Mutational analysis of a nanobody against a Eubacteriales sigma factor domain protein

The target was the RNA polymerase sigma factor 70 region 4 type 2 domain-containing protein from Eubacteriales.

Target sequence: MQNNLTLYANSKEAHFKMLYSAFDIVNNINEKIAELSSSAGDNNLSMYEIERLKNAKNELLRKRIRFIKFSAMLPYKQEKVLEMRCEKGMSWKSIATALQLGVATVKQIFNQIETDAEKYGGIF

Starting nanobody (VHH), numbered sequentially along the chain: QVQLVESGGGLVQAGGSLRLSCAASGIISNIELVGWYRQAPGKERELVAGILSVDGETYYADSVKGRFTISRDNAKNTVYLQMNSLKPEDTAVYYCAAYVRGRILLKYWGQGTQVTVSS

A model of the two together, with the target as the first chain:
């Protein structure tokens, strides 16, 4: 079942990565909508697909806004762990070295971020 | 691509008020959120208040709710933090931050402005 772009995120970590790059996804959705609007006549299938894409885009943007608010509320070090892992794509070891922490500690911080994001709601 | 300049800090007696300003310049159309943070000596930087660009929604840390108000003047590209009923525990360096939409989420920080509340 792959008819919603957000369904490709199989883990909380993958979801965070997707939300960091949400505007690349939005741009791709907008391009698809423009193609469907200009090349296909107004038929029921094309109109249904455009509506589905618009809904998916709006949901993604809503989740991104919620995610930015959530990430801004994190303690500074926790926000750095989230950014390094999910935006910059750093390994656990590289993050641990950069922050002068143990790898186990970095993973514990990340697990807490995932738990807190779920409790916050509206992100996943 | 975004520059933030804070002003308005200073020394004030407990119960007093200060208004902090965060003037934004550069490519500001992509700012998604402006936040005020503070860092007291020996403590981790913490969010105080934020304002979302999309709808102007505001939010506050519990410790300042009801005393501080964040607002935006779009004509001046400036975000304000009105701080009323100040307490000694509000003493910190206050920083403005902007979260900017791009291919990645970029964060820009101002230089900070000192707020000192004496009893």
């Amino acid at each position: 079942m792959q008819n919603n772009l957000t369904l490709y995120a199989n883990s909380k970590e993958a979801h965070f990565k997707m939300l960091y790059s949400a505007f690349d996804i939005v741009n791709n959705i907008n391009e698809k909508i423009a193609e469907l609007s200009s090349s296909a006549g107004d038929n029921n299938l094309s109109m249904y697909e455009i509506e589905r894409l618009k809904n998916a885009k709006n949901e993604l943007l809503r989740k991104r806004i919620r995610f930015i608010k959530f990430s801004a509320m994190l303690p500074y070090k926790q926000e750095k762990v989230l950014e390094m892992r999910c935006e910059k794509g750093m390994s656990w070891k590289s993050i641990a070295t950069a922050l002068q922490l143990g790898v186990a500690t970095v993973k514990q911080i990340f697990n807490q971020i995932e738990t807190d994001a779920e409790k916050y709601g509206g992100i996943f | 691509q975004v520059q933030l300049v804070e002003s308005g800090g200073g020394l004030v007696q407990a119960g007093g008020s200060l208004r902090l300003s965060c003037a934004a310049s550069g490519i500001i159309s992509n700012i998604e959120l402006v936040g005020w943070y503070r860092q007291a000596p020996g403590k981790e930087r913490e969010l105080v208040a934020g304002i979302l660009s999309v709808d102007g929604e505001t939010y506050y840390a519990d410790s300042v709710k009801g005393r501080f108000t964040i607002s935006r003047d779009n004509a001046k590209n400036t975000v304000y933090l009105q701080m009323n009923s100040l307490k000694p525990e509000d003493t910190a360096v206050y920083y403005c931050a902007a979260y900017v939409r791009g291919r990645i989420l970029l964060k820009y920080w101002g230089q900070g402005t000192q707020v000192t509340v004496s009893s």

All structures and binding effects described here were computed, not measured.

Against the starting design, the first running best, I104M in CDR3 was predicted to win on binding. Both isoleucine and methionine lay against target E87, so the contacts did not explain the gain, although the longer, unbranched methionine may have followed the surface more easily. I104M was carried forward.

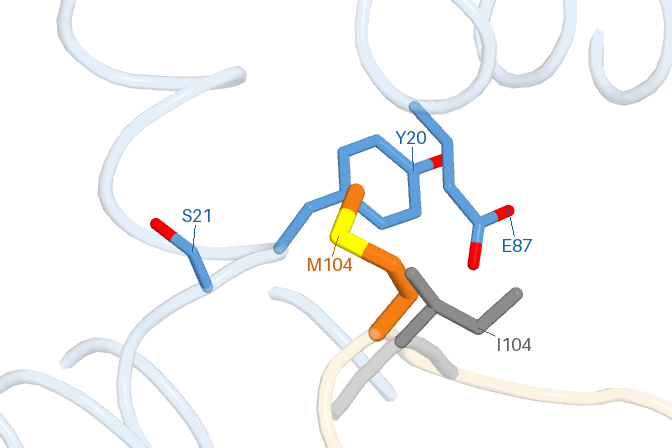
I104M, with the old side chain in gray, the new one in orange and target Y20, S21 and E87 in blue. The close-ups each come from a single predicted structure, whose polar contacts are dashed; the text follows the consensus of the predictions, so the two can differ.

By the model's reckoning, the Y99L variant in CDR3 was a far weaker binder than the running best. The tyrosine had rested against target I68, A72 and E79 and hydrogen-bonded to E79. With leucine, no reliable binding mode emerged, perhaps because it lacked the reach and polar tip to engage that glutamate.

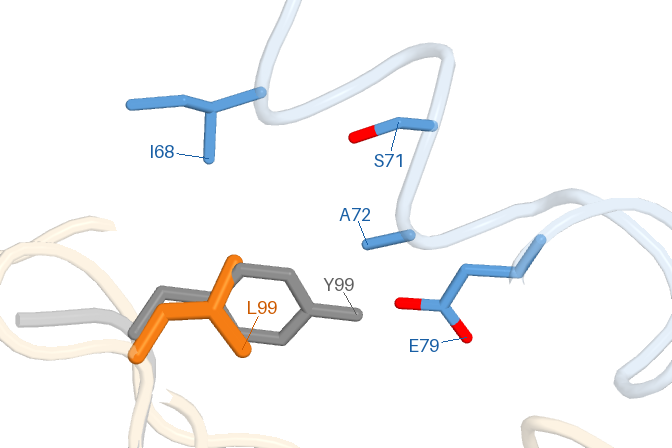
Y99L with target I68, S71, A72 and E79.

Against the running best, the E32Q variant in CDR1 lost heavily on predicted affinity. The glutamate had formed a salt bridge with target R64 and touched I68, whereas the variant could not be placed with confidence. Because glutamine is similar in size but neutral, the charge was probably what mattered.

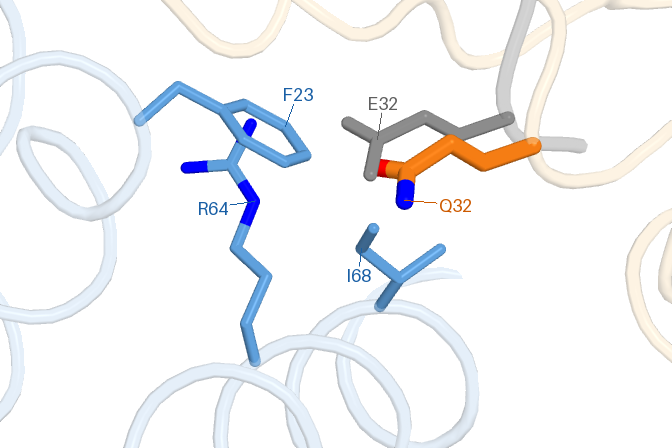
E32Q with target F23, R64 and I68.

G102L in CDR3 was expected to lose to the running best on binding by a wide margin. The glycine had made no lasting contact with the target, and the variant had no dependable placement, so contacts offered no explanation. The loop may have needed a backbone conformation that glycine adopts more readily.

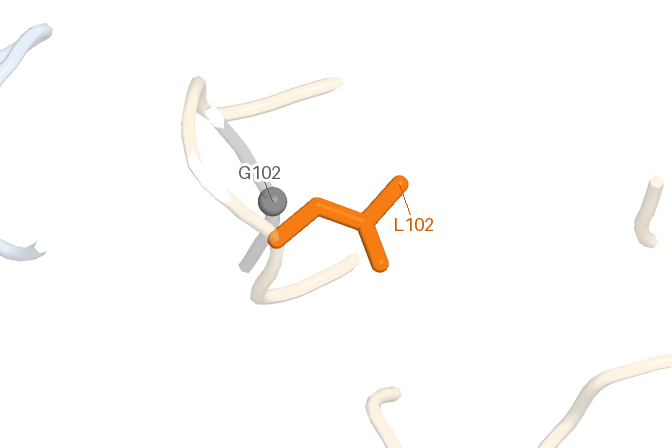
G102L, with no target residue close enough to draw.

As modelled, the L105R variant in CDR3 bound far more weakly than the running best. The leucine had sat against target Y20 and I68, with its backbone hydrogen-bonded to E87. Arginine gave no convincing complex, suggesting that a long, charged side chain was ill suited to this hydrophobic patch.

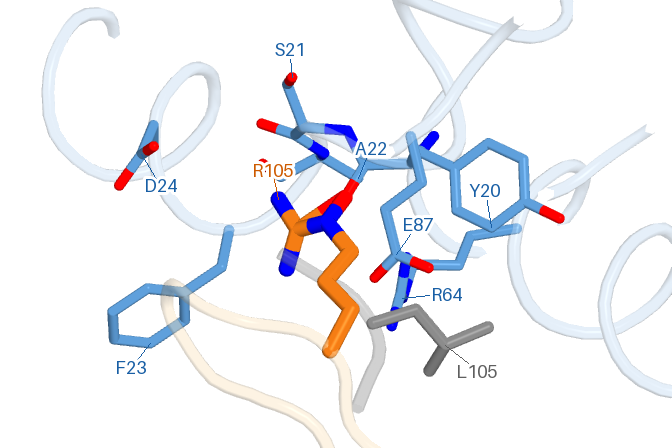
L105R with nearby target residues, including Y20, D24, R64 and E87.

Against the running best, the L105Y variant lost greatly on computed affinity. The leucine's contacts with target Y20, I68 and E87 gave way to an uncertain placement. Since tyrosine is uncharged, size or shape probably also constrained this position.

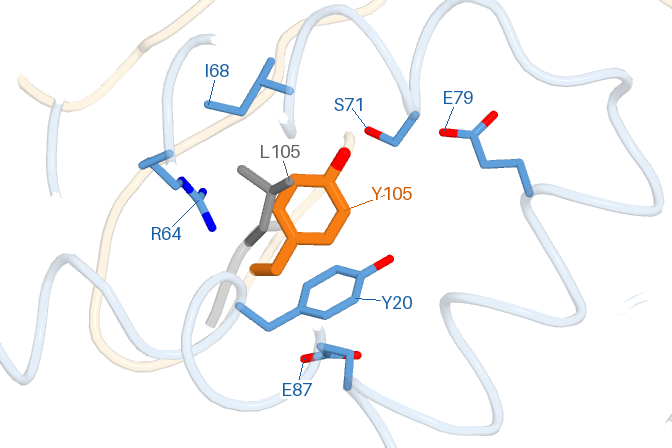
L105Y with nearby target residues, including Y20, I68, S71 and E87.

G102F was predicted to fall far behind the running best on binding. There was no steady glycine contact to lose, yet the variant could not be positioned reliably. Aromatic and aliphatic replacements had thus fared alike, consistent with a need for flexibility or little bulk at this point in CDR3.

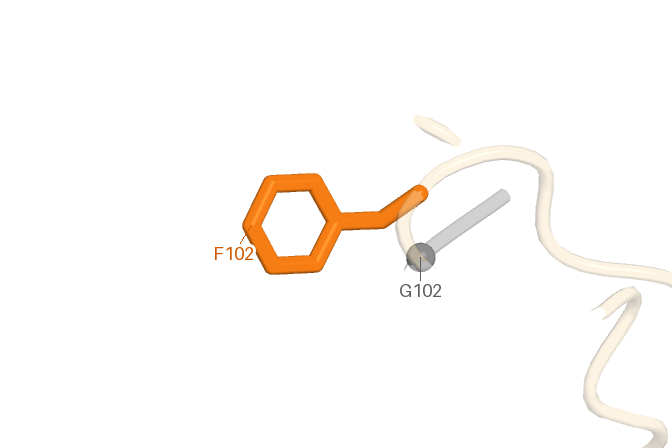
G102F, with no target residue close enough to draw.

By the model's reckoning, the M104K variant was about as good a binder as the running best. Lysine lay against target E87, as methionine had, and added a hydrogen bond to its backbone, while binder Y99 lost its packing against target E79. These changes may have offset each other, and M104 was retained.

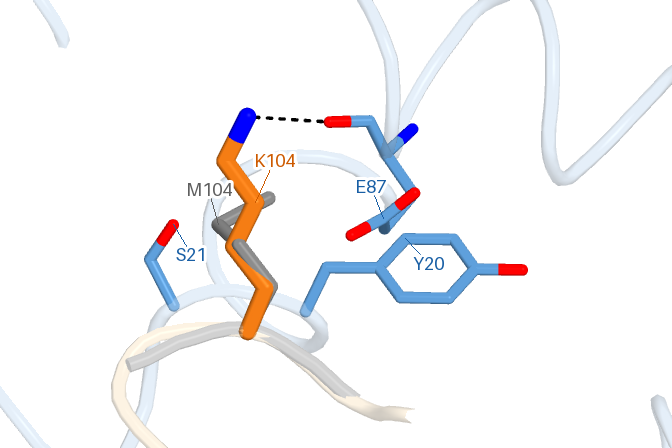
M104K with target Y20, S21 and E87.

Against the running best, the Y59M variant in CDR2 won on predicted affinity. Methionine kept the tyrosine's contacts with target K69 and M73. Binder L47 and L52 newly reached target A72 and K69, respectively, although binder E32 lost touch with target I68. A slim, flexible side chain may have let its neighbors settle closer to the helix. Y59M joined I104M in the running best.

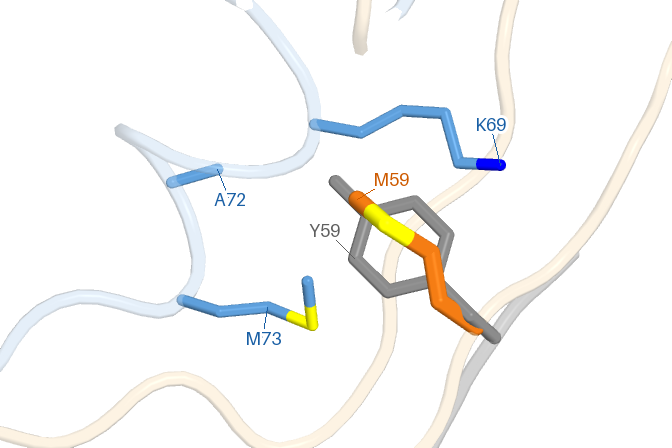
Y59M with target K69, A72 and M73.

Against this running best, K107R in CDR3 was expected to lose on binding. Lysine had formed salt bridges with target E79 and E83, whereas arginine lay against E79 and bridged to it alone. A gained contact between binder Y99 and target I68 did not compensate. With the charge unchanged, the broader arginine tip may have fitted this acidic site less well.

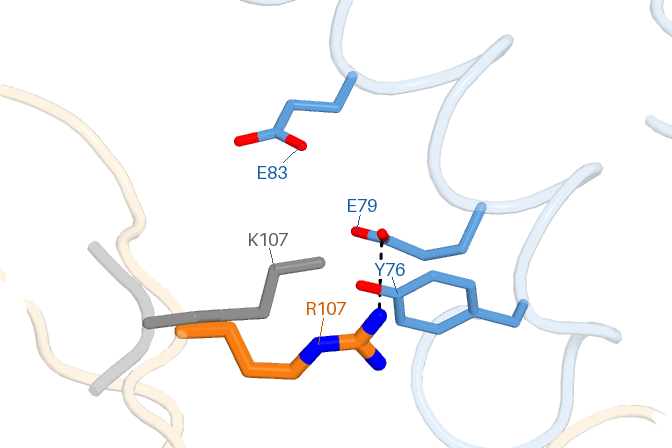
K107R with target Y76, E79 and E83.

The L33I variant in CDR1 was modelled as a much weaker binder than the running best. Leucine had leaned on target I68, but its isomer yielded no trustworthy complex. Hydrophobicity alone appeared insufficient, and branching next to the backbone may have spoiled the fit.

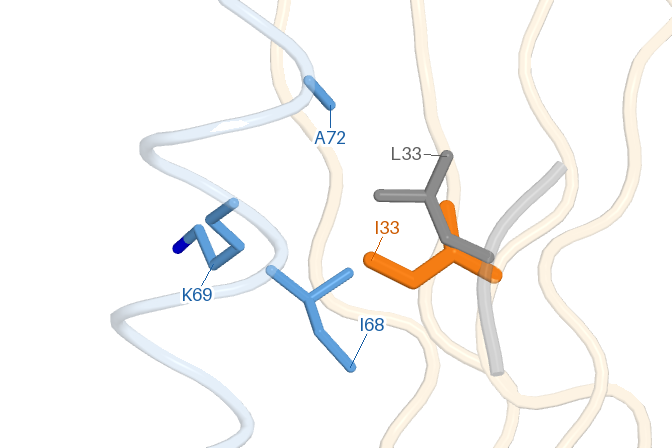
L33I with target I68, K69 and A72.

Against the running best, the E32P variant lost by a large margin on computed affinity. The salt bridge to target R64 disappeared, and the nanobody shifted, with the proline resting on target F23. As with E32Q, loss of the charge was a plausible cause, perhaps compounded by proline's rigid backbone.

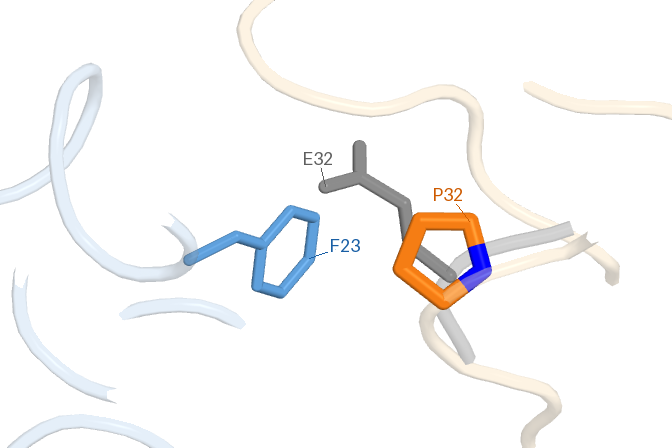
E32P with target F23, the old binder laid onto the new pose.

L33V was predicted to lose heavily to the running best on binding. Where leucine had met target I68, valine left the binding mode unresolved. Valine is shorter and, like isoleucine, branches next to the backbone, which again suggested a requirement for leucine's shape.

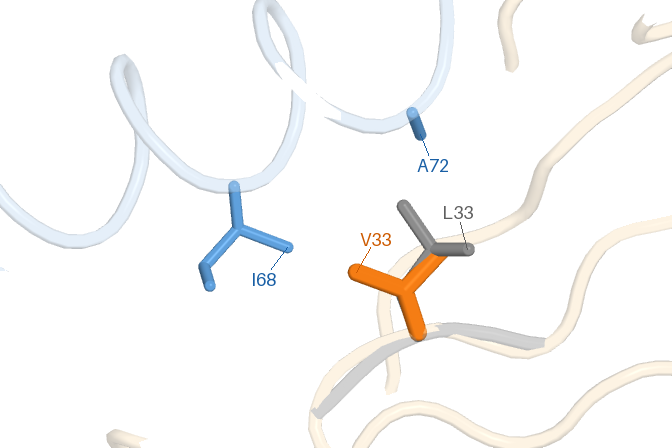
L33V with target I68 and A72, the variant laid onto the earlier design's pose.

By the model's reckoning, the R101M variant in CDR3 was a weaker binder than the running best. Arginine had lain against target F23, whereas methionine contacted target R64 and I68, and binder R103 gained a salt bridge to target D24. Arginine can pair favorably with an aromatic ring, and that interaction may have been worth more than those replacing it.

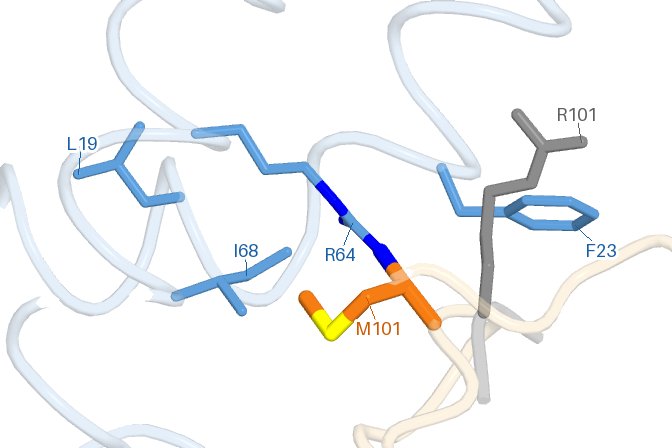
R101M with target L19, F23, R64 and I68.

Against the running best, the L33P variant lost greatly on predicted affinity. No credible complex formed once the leucine touching target I68 was replaced. Proline probably could not reproduce leucine's reach and may also have distorted CDR1.

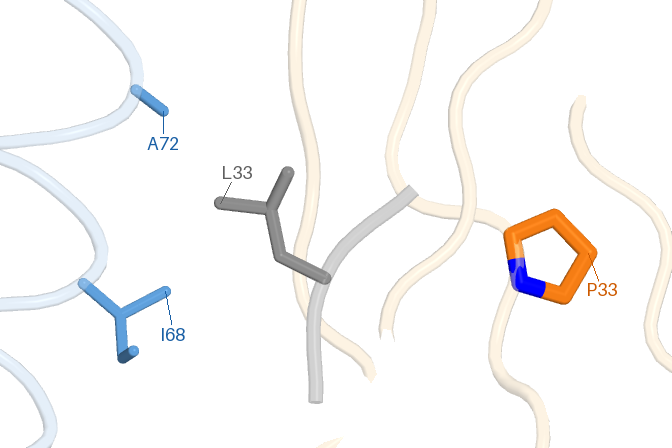
L33P with target I68 and A72, the variant laid onto the earlier design's pose.

Y99R was expected to lose to the running best on binding. Tyrosine had touched target A72 and hydrogen-bonded to E79; arginine instead hydrogen-bonded to target S71 and formed salt bridges with E79 and E83. Meanwhile, binder framework residues Y37 and E44 lost their hydrogen bonds to the backbone of target A72 and Y76, respectively. Reaching the acidic site may have made arginine less damaging than leucine, but apparently at the expense of the framework's fit.

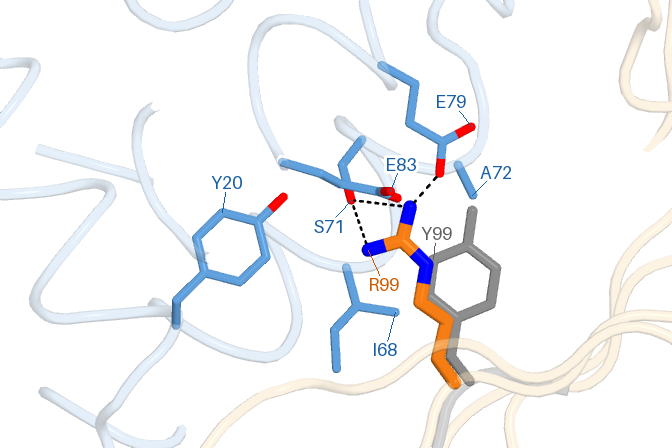
Y99R with nearby target residues, including S71, A72, E79 and E83.

As computed, the L105N variant was a weaker binder than the running best. Asparagine only grazed target E87, giving up the leucine's backbone hydrogen bond there and its packing against target Y20 and I68. Binder M104 also lost contact with target E87, while binder E32 and Y99 gained contacts with target F23 and I68, respectively. The small polar residue was perhaps easier to accommodate than arginine or tyrosine, but a poor substitute for a hydrophobic one.

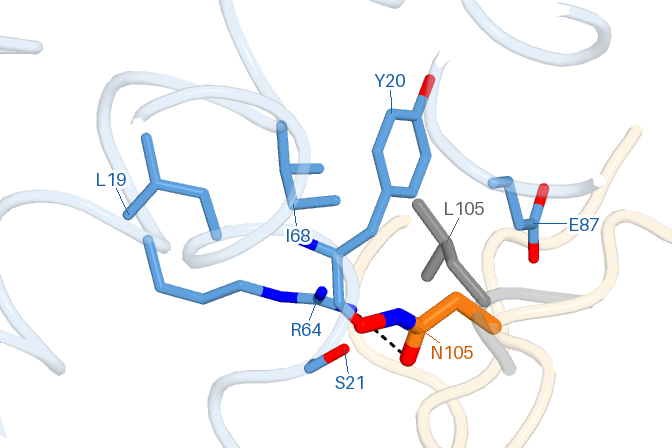
L105N with nearby target residues, including Y20, I68 and E87.

Against the running best, the L106K variant in CDR3 won by a large margin on predicted affinity. Leucine had made no persistent target contact, whereas lysine formed a salt bridge with target E87. Binder L105 lost its backbone hydrogen bond to that glutamate, but binder E32 gained packing against target I68, and binder Y99 against target I68 and S71. The gain probably came from giving an unengaged position a complementary charge, with closer packing nearby. L106K was kept.

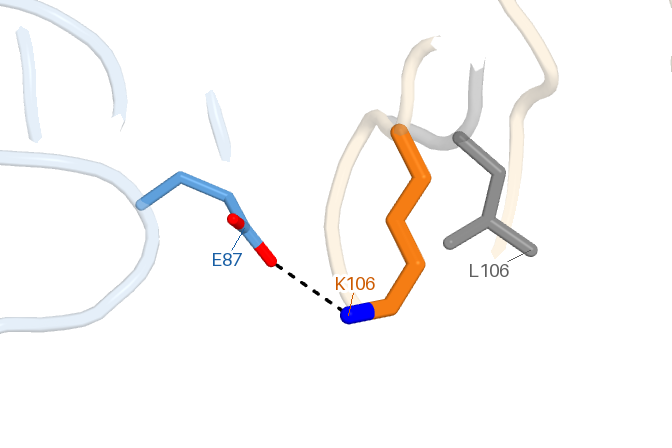
L106K with target E87.

The best design overall was Y59M+I104M+L106K, which had a confidently modelled interface and was predicted to bind far better than the starting nanobody.

Final sequence: QVQLVESGGGLVQAGGSLRLSCAASGIISNIELVGWYRQAPGKERELVAGILSVDGETMYADSVKGRFTISRDNAKNTVYLQMNSLKPEDTAVYYCAAYVRGRMLKKYWGQGTQVTVSS

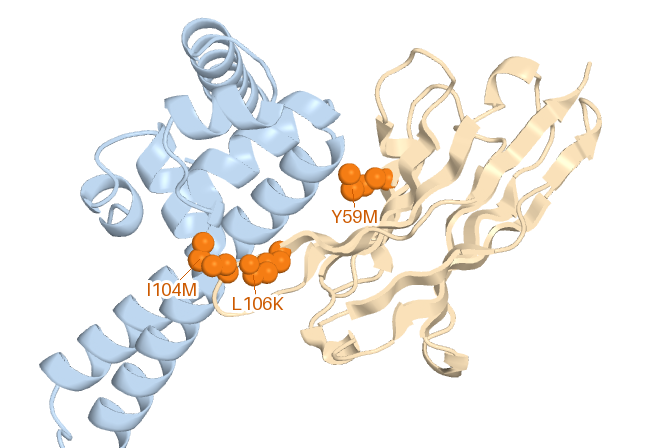
The final complex, with the target in pale blue, the binder in pale orange and the Y59M+I104M+L106K side chains as orange spheres.

Taken together, the predictions favored a binder that covered the target's helical surface around I68, A72 and M73 with well-fitted hydrophobic side chains and matched the charges around it. On the binder, this meant leucine at 33 and 105, tyrosine at 99 to combine packing with a hydrogen bond to target E79, and arginine at 101 against target F23. Flexible methionine was preferred to the original residues at 59 and 104, and lysine served about equally at 104. The favored charges were glutamate at 32 for target R64, lysine at 106 for target E87 and lysine at 107 for target E79; the earlier bridge from 107 to target E83 was absent from the final model. Binder Y37, E44, R45, L47, L52, E57 and W109 also contacted the target but were not varied.

The predictions argued against neutralizing binder position 32, placing β-branched residues or proline at 33, replacing G102 with bulky residues, or making 105 larger or polar. They also disfavored trading the contacts of binder Y99 or R101 for new salt bridges, and even the conservative exchange of lysine for arginine at 107.